The starting design was a nanobody modelled against a JAB domain-containing protein from Bacillota.

Target sequence: MGCLLDMKKYVNEELDSKIYIENNVYKRLLMIQKERVKLETGGIIIGYYDEDCRNAIITECTNPPKDSIATRKCFLRGVKGLKSLLKKKWNEKNEYYLGEWHLHPGASPQPSITDIFQMKKIEHNPKFNCQEPILLIVGEKYNNFEISLILFKNNKQYFYIESEP

Starting nanobody: DVQLVESGGGLVQPGGSLRLSCAASGRTFDEFLMGWFRQAPGKEREFIGAIDGAGNSEYYALSEKGRFTISRDNSKNTLYLQMNSLRPEDTAVYYCAAIDESLEEVTESDFYWGQGTLVTVSS

Modelled complex:
């Protein structure tokens, strides 16, 4: 069990639930945004739900699989290496797939229609075994680092808002 | 192939309401995820919301929740955007878009776009 003081907390009041991001993951996302790359990048989100299955803890945002396709406005995540990675995370740490992440280079972290399309497919695809996938988008507002955290559940999207310590 | 034509734009006073329509022709309408976008002068095109082929799931940009309602009538092959409490900042060209839900993955080149309808909100 990690110390919650070492995490960034995001809340959704409608669901009365929280998503935590471990500080090392948060710092890595910040560094990715600071690199000012021109193309989208991304990967999967790995972590776990707490004992009550109410709050998610994000422990990793992976690098893009080598077969991924990226443009300025689109990221199509590949699959190379992900199955073995997820098997390893489960066996070693009881951690599993929680969703998707990607970068909007120099732009708002609001989801696009293609992002929504992707998450709808994941929510209803039994191969993912994830009925409430999380989307994490890295972007910026007025040149400042910003993320959007969105949970897709029951054909709805739920935005999570950063909470003060 | 599907062709999309927006209509219902025009001049409206602040606080007013307007309903936009997007008529679709060609392929089967209910196979498409439909969306509304807008582009204000000098700004990037902005996502407003989307609705799935069956009309069961509606998705909205966080900033638009509460004022705008997306709907569709599959018997008329028409997508709608109801806009209430309009502000001068809503002045833009409004576009509808369609994407085939049977695709496994999508890029911007997979979208069908209308040519847009101008909405001007001014006193």
């Amino acid at each position: 069990m990690g110390c919650l003081l070492d995490m960034k907390k995001y809340v959704n009041e409608e669901l009365d639930s929280k998503i935590y991001i471990e500080n090392n993951v948060y710092k890595r996302l910040l560094m990715i945004q600071k690199e000012r790359v021109k193309l989208e990048t991304g990967g999967i989100i790995i972590g776990y739900y707490d004992e009550d299955c109410r709050n998610a803890i994000i422990t990793e945002c992976t690098n893009p699989p080598k077969d991924s396709i990226a443009t300025r406005k689109c990221f199509l995540r590949g699959v190379k290496g992900l199955k073995s990675l997820l098997k390893k995370k489960w066996n070693e740490k009881n951690e599993y797939y929680l969703g998707e992440w990607h970068l909007h280079p120099g732009a708002s972290p609001q989801p696009s229609i293609t992002d929504i399309f992707q998450m709808k497919k994941i929510e209803h695809n039994p191969k993912f075994n994830c009925q409430e996938p999380i989307l994490l988008i890295v972007g910026e507002k007025y040149n400042n680092f910003e993320i959007s955290l969105i949970l897709f559940k029951n054909n709805k999207q739920y935005f999570y808002i950063e909470s003060e310590p | 192939d599907v062709q999309l034509v927006e209509s219902g734009g025009g001049l409206v006073q602040p606080g007013g309401s307007l309903r936009l329509s997007c008529a679709a022709s060609g392929r089967t309408f209910d196979e498409f995820l439909m969306g509304w976008f807008r582009q204000a002068p000098g700004k990037e095109r902005e996502f407003i919301g989307a609705i799935d082929g069956a009309g069961n799931s509606e998705y909205y940009a966080l900033s638009e929740k509460g004022r705008f309602t997306i709907s569709r009538d599959n018997s008329k092959n028409t997508l709608y955007l109801q806009m209430n409490s309009l502000r001068p900042e809503d002045t833009a060209v409004y576009y509808c878009a369609a994407i085939d839900e049977s695709l496994e993955e999508v890029t911007e080149s997979d979208f069908y776009w209308g040519q847009g309808t101008l909405v001007t909100v001014s006193s």

Residues are numbered sequentially along each chain, without an antibody numbering scheme. All structures were computed, and each swap's effect was judged from the predicted interface rather than measured.

The nanobody sat across a target helix. Its Leu33, Phe37, Phe47, Ala50 and Phe111 surrounded the target's Ile113, while CDR3 covered the target's Phe117 and made backbone hydrogen bonds to Lys121. In CDR2, Asp52 formed a salt bridge with the target's Lys120, and Tyr59 lay against the target's Ile116, Phe152 and Gln157.

## Design 1: positions 33 and 105

L33F in CDR1 and E105R in CDR3 greatly improved predicted binding. Phe33 kept leucine's contacts with the target's Ile113 and Phe117 and also reached Lys120. Arg105 stayed against the target's Leu76 and added a hydrogen bond to the backbone of Arg77. The broader ring, the new hydrogen bond donor or both may have helped, and both swaps were carried forward.

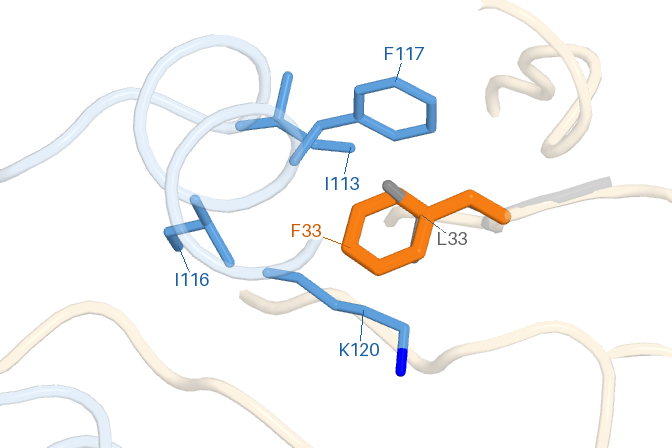
L33F beside target Ile113, Phe117 and Lys120, with the old side chain gray, the new one orange and target residues blue. These views use one predicted model apiece and draw its polar contacts as dashes; the text goes by what most predictions agree on, which may be fewer bonds.

## Design 2: positions 59 and 101

The predicted effect of Y59I in CDR2 with E101D in CDR3 was strongly negative. Tyr59 had spanned the target's helix and neighboring strands, and Glu101 had made a backbone hydrogen bond to the target's Lys121. The variant could not be placed reliably, so its contacts were unknown, and both swaps were dropped.

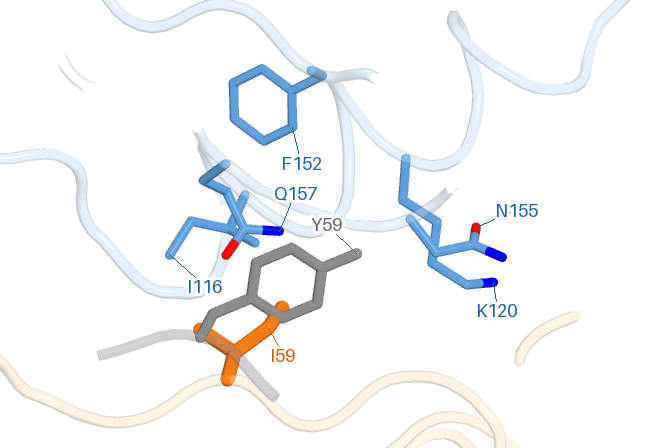
Y59I with target Ile116, Phe152 and Gln157.

## Design 3: positions 33 and 103

Combining F33Y with L103V in CDR3 sharply reduced predicted binding, and neither was kept. No dependable pose emerged. Tyrosine's hydroxyl may be unwelcome beside the target's Ile113 and Phe117, but a branched valine could also have disturbed the backbone hydrogen bond from Leu103 to the target's Lys121.

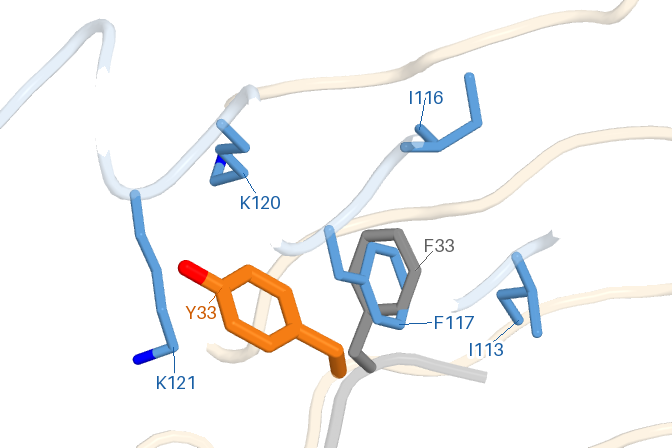
F33Y near target Ile113, Phe117 and Lys120.

## Design 4: positions 52 and 107

D52E in CDR2 and T107W in CDR3 had a negative predicted effect and were discarded. Glu52 still met the target's Lys120 but lacked aspartate's salt bridge. Trp107 kept threonine's contact with the target's Leu76 and extended to Ile69. The longer acid may have fitted less well, or the bulky ring may have carried its own cost.

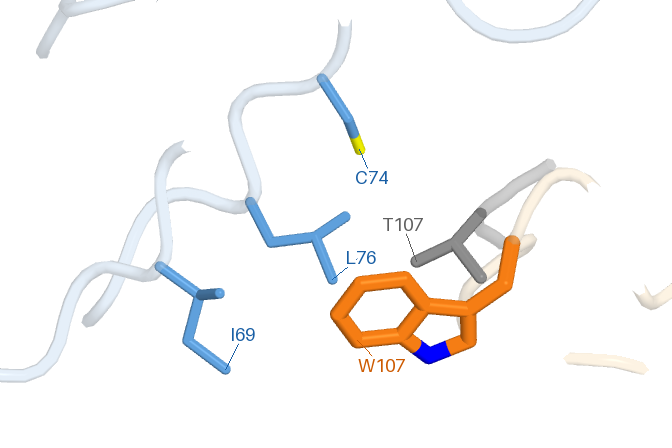
T107W with target Ile69, Cys74 and Leu76.

## Design 5: positions 34 and 103

With M34F in CDR1 and L103Q, predicted binding was essentially unchanged. Phe34 only grazed the target's Ile113, and Gln103 preserved the backbone hydrogen bond to the target's Lys121, which needs no particular side chain. Among other shifts, the salt bridge to the target's Lys120 passed from Asp52 to Glu101. Design 1 remained the best design so far.

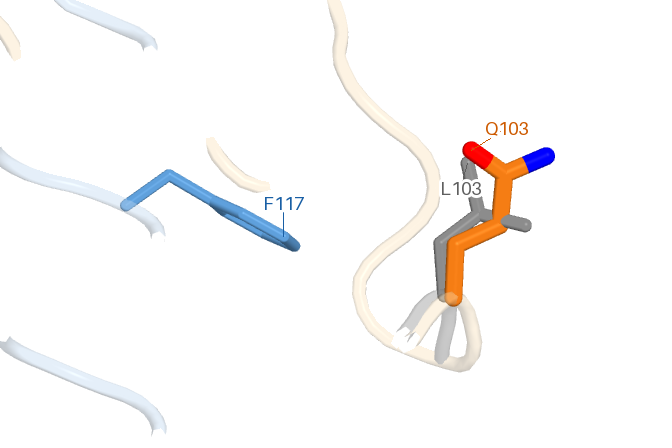
L103Q alongside target Phe117.

## Design 6: positions 33 and 108

F33E together with E108R in CDR3 greatly reduced predicted binding, so both were rejected. The nanobody's placement became uncertain. Its Glu108 had made no lasting target contact, whereas Phe33 had covered the target's Ile113 and Phe117. A charge on that hydrophobic surface is the likelier cause, though it was not tested alone.

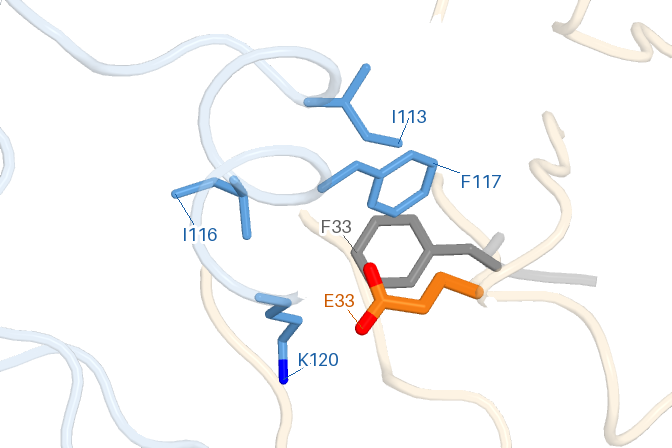
F33E facing target Ile113, Phe117 and Lys120.

## Design 7: positions 30 and 57

The swaps D30S in CDR1 and S57G in CDR2 improved predicted binding, and both were retained. Neither residue at position 30 held a steady target contact. Ser57 had rested against the target's Asn155, which glycine hardly reached, and Asp52 lost its salt bridge to the target's Lys120. These contacts do not explain the gain, although glycine may have eased crowding.

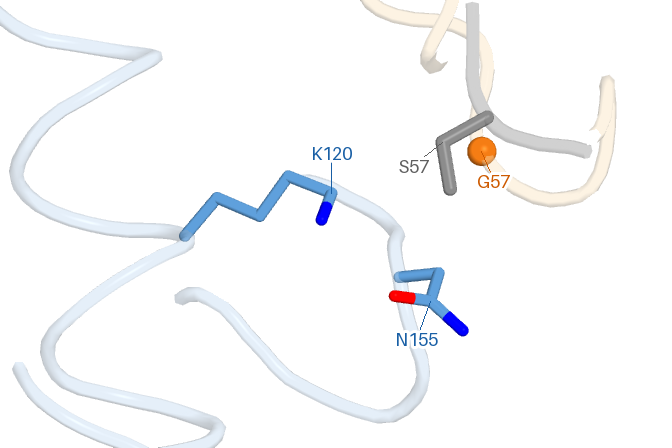
S57G near target Lys120 and Asn155.

## Design 8: positions 58 and 99

For E58T in CDR2 with I99V in CDR3, the predicted effect was positive, making this the best design so far. Thr58, like glutamate, only brushed the target's Asn155. Val99 stayed on the target's Phe117 but gave up isoleucine's contact with Ile113. A smaller hydrophobic residue might let the loop settle better, but the contacts offer no clear explanation.

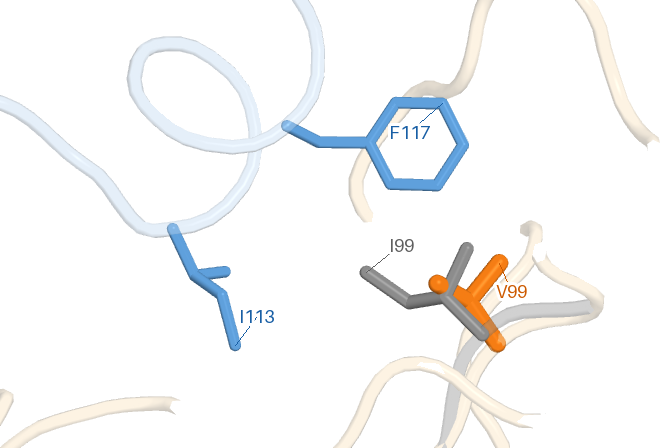
I99V with target Ile113 and Phe117.

## Design 9: positions 57 and 102

G57R and the CDR3 swap S102D left predicted binding much reduced and were not kept. Arg57 pressed against the target's Asn155, while position 102 remained marginal to the target's Lys121. The binder also lost Asp52's contact with target Lys120 and Arg105's hydrogen bond to target Arg77, suggesting that bulk at 57 may have shifted it.

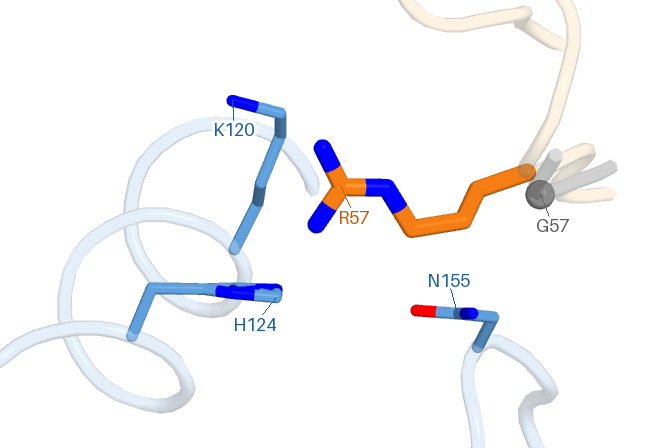
G57R among target Lys120, His124 and Asn155.

## Design 10: positions 104 and 105

Two CDR3 swaps, E104D and R105H, had a roughly neutral predicted effect and were not adopted. Either acid at 104 merely skimmed the target helix. His105 stayed against the target's Leu76 but lost the hydrogen bond to Arg77's backbone, which suggests that this bond was dispensable.

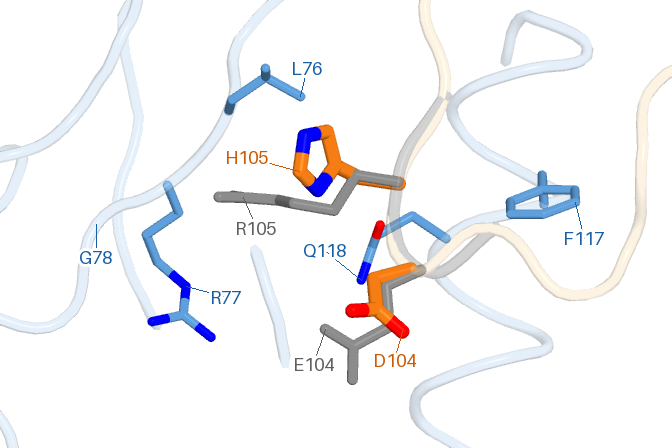
R105H and E104D with target Leu76, Arg77, Phe117 and Gln118.

## Design 11: positions 32 and 101

After F32L in CDR1 and E101D, predicted binding was about the same, so Design 8 stood. Position 32 stayed off the interface. Asp101 kept glutamate's interactions and added a salt bridge to the target's Lys121, without evident benefit. Its tolerance here points to Y59I as the likelier problem in Design 2.

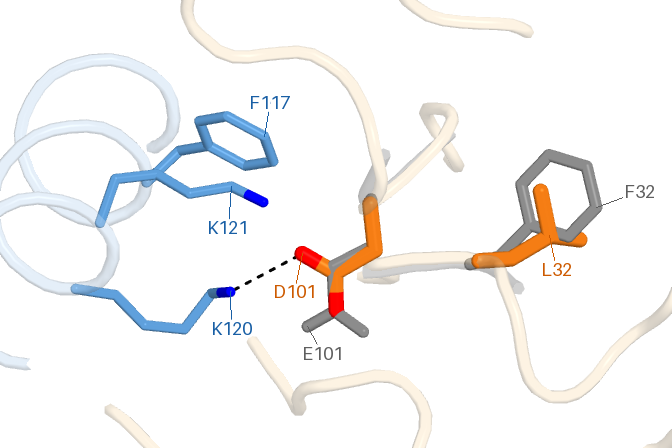
E101D and F32L with target Phe117, Lys120 and Lys121.

## Design 12: positions 58 and 104

Pairing T58Y with E104W left predicted binding effectively unchanged, and neither was carried forward. Tyr58 lightly touched the target's Asn155 and Lys156. Where glutamate had scarcely engaged, Trp104 lay against the target's Lys121, Ile122, Asn125 and Phe128. Covering more surface at this edge apparently brought no net advantage.

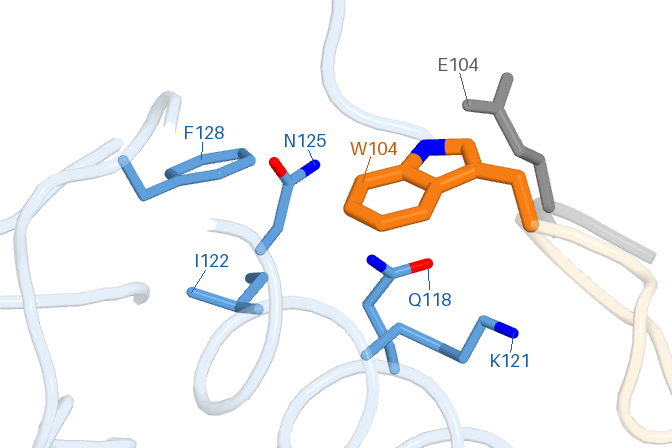
E104W beside target Lys121, Ile122, Asn125 and Phe128.

## Design 13: positions 33 and 59

F33K with Y59L had a strongly negative predicted effect and was set aside. No trustworthy pose remained. Lysine brought a charge to the position facing the target's Ile113 and Phe117, while leucine replaced a ring that had stretched from the target's Ile116 to Phe152 and Asn155 through Gln157. Either change could account for the loss.

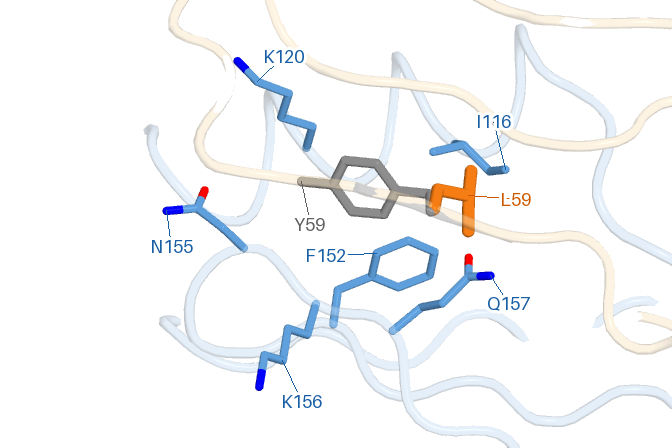
Y59L, laid onto the earlier design's pose, with target Ile116, Phe152 and Gln157.

## Design 14: positions 52 and 59

When D52E accompanied Y59L, predicted binding was greatly reduced, and both were dropped. The complex could not be modelled with confidence, even with the binder's Phe33 intact. Since D52E had allowed a pose in Design 4, losing Tyr59's broad contact with the target's strands probably contributed.

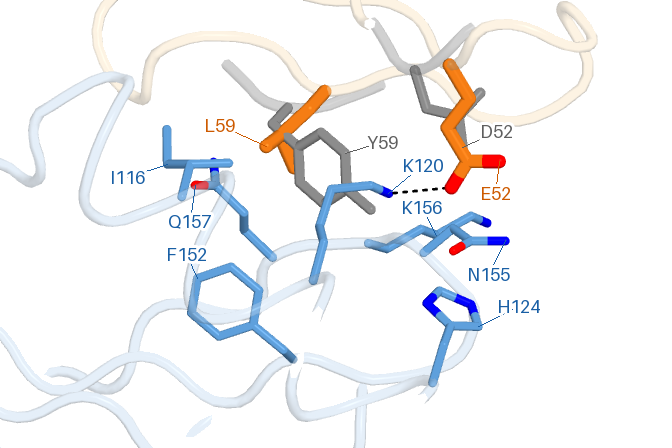
Y59L and D52E with target Ile116, Lys120, Phe152 and Gln157.

## Design 15: positions 33 and 52

The predicted effect of F33I with D52E was heavily negative, and neither swap survived. The pose was again uncertain. Isoleucine is hydrophobic, but it branches near the backbone and may fit the target's Ile113 and Phe117 less well than leucine or phenylalanine. Lengthening Asp52 beside the target's Lys120 may have added to the cost.

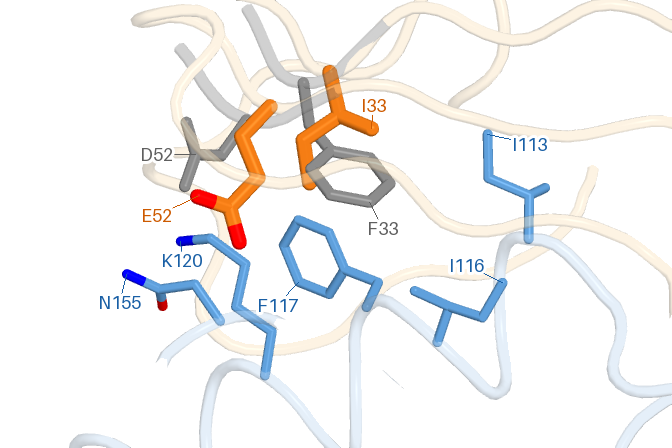
F33I and D52E near target Ile113, Phe117 and Lys120.

## Design 16: positions 34 and 57

M34V and G57N markedly reduced predicted binding and were rejected. Val34 lost methionine's faint contact with the target's Ile113. Asn57 leaned on the target's Asn155, while Asp52 parted from target Lys120 and Tyr59 traded target Phe152 for Lys120. As with arginine, a larger residue at 57 may have displaced its neighbors.

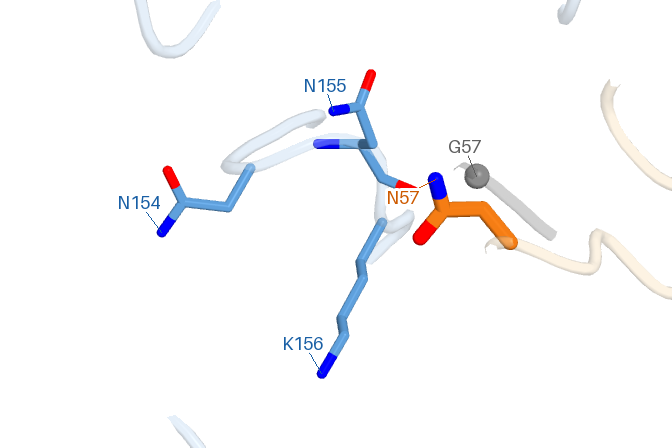
G57N beside target Asn154, Asn155 and Lys156.

## What the predictions favor

Design 8 was the best overall, carrying D30S, L33F, S57G, E58T, I99V and E105R. Its interface was modelled with confidence, and its predicted binding was greatly improved over the start.

Final nanobody: DVQLVESGGGLVQPGGSLRLSCAASGRTFSEFFMGWFRQAPGKEREFIGAIDGAGNGTYYALSEKGRFTISRDNSKNTLYLQMNSLRPEDTAVYYCAAVDESLERVTESDFYWGQGTLVTVSS

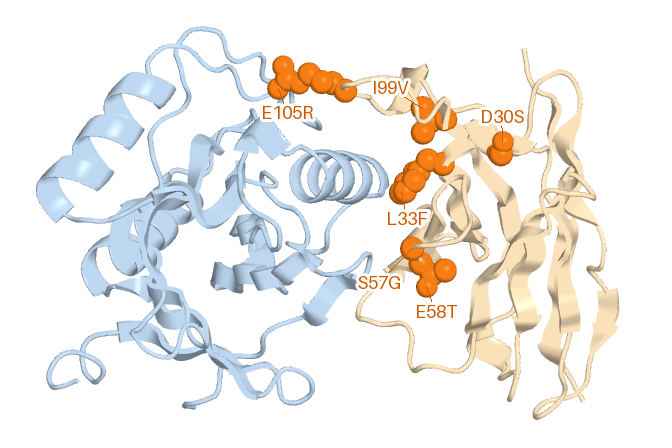
The whole final complex, with the target pale blue, the binder pale orange and side chains that differ from the start as orange spheres.

The predictions favor a hydrophobic cradle for the target's Ile113, Ile116 and Phe117, built from the binder's Phe33, Phe37, Phe47, Ala50, Val99, Val106 and Phe111, with Tyr59 bridging to the target's strands. They also favor a very small residue at binder position 57, aspartate at 52 near the target's Lys120, and CDR3 backbone hydrogen bonds to the target's Lys121. Either acid served at binder position 101, and arginine or histidine at 105 could cover the target's Leu76. Binder positions 58 and 104 were permissive, but enlarging them brought no predicted gain.

The changes to avoid in the binder appear to be a charge, a hydroxyl or branching near the backbone at 33, an aliphatic residue at 59, bulk at 57 and glutamate at 52. Because every design changed two residues at once, these single-position preferences remain inferences.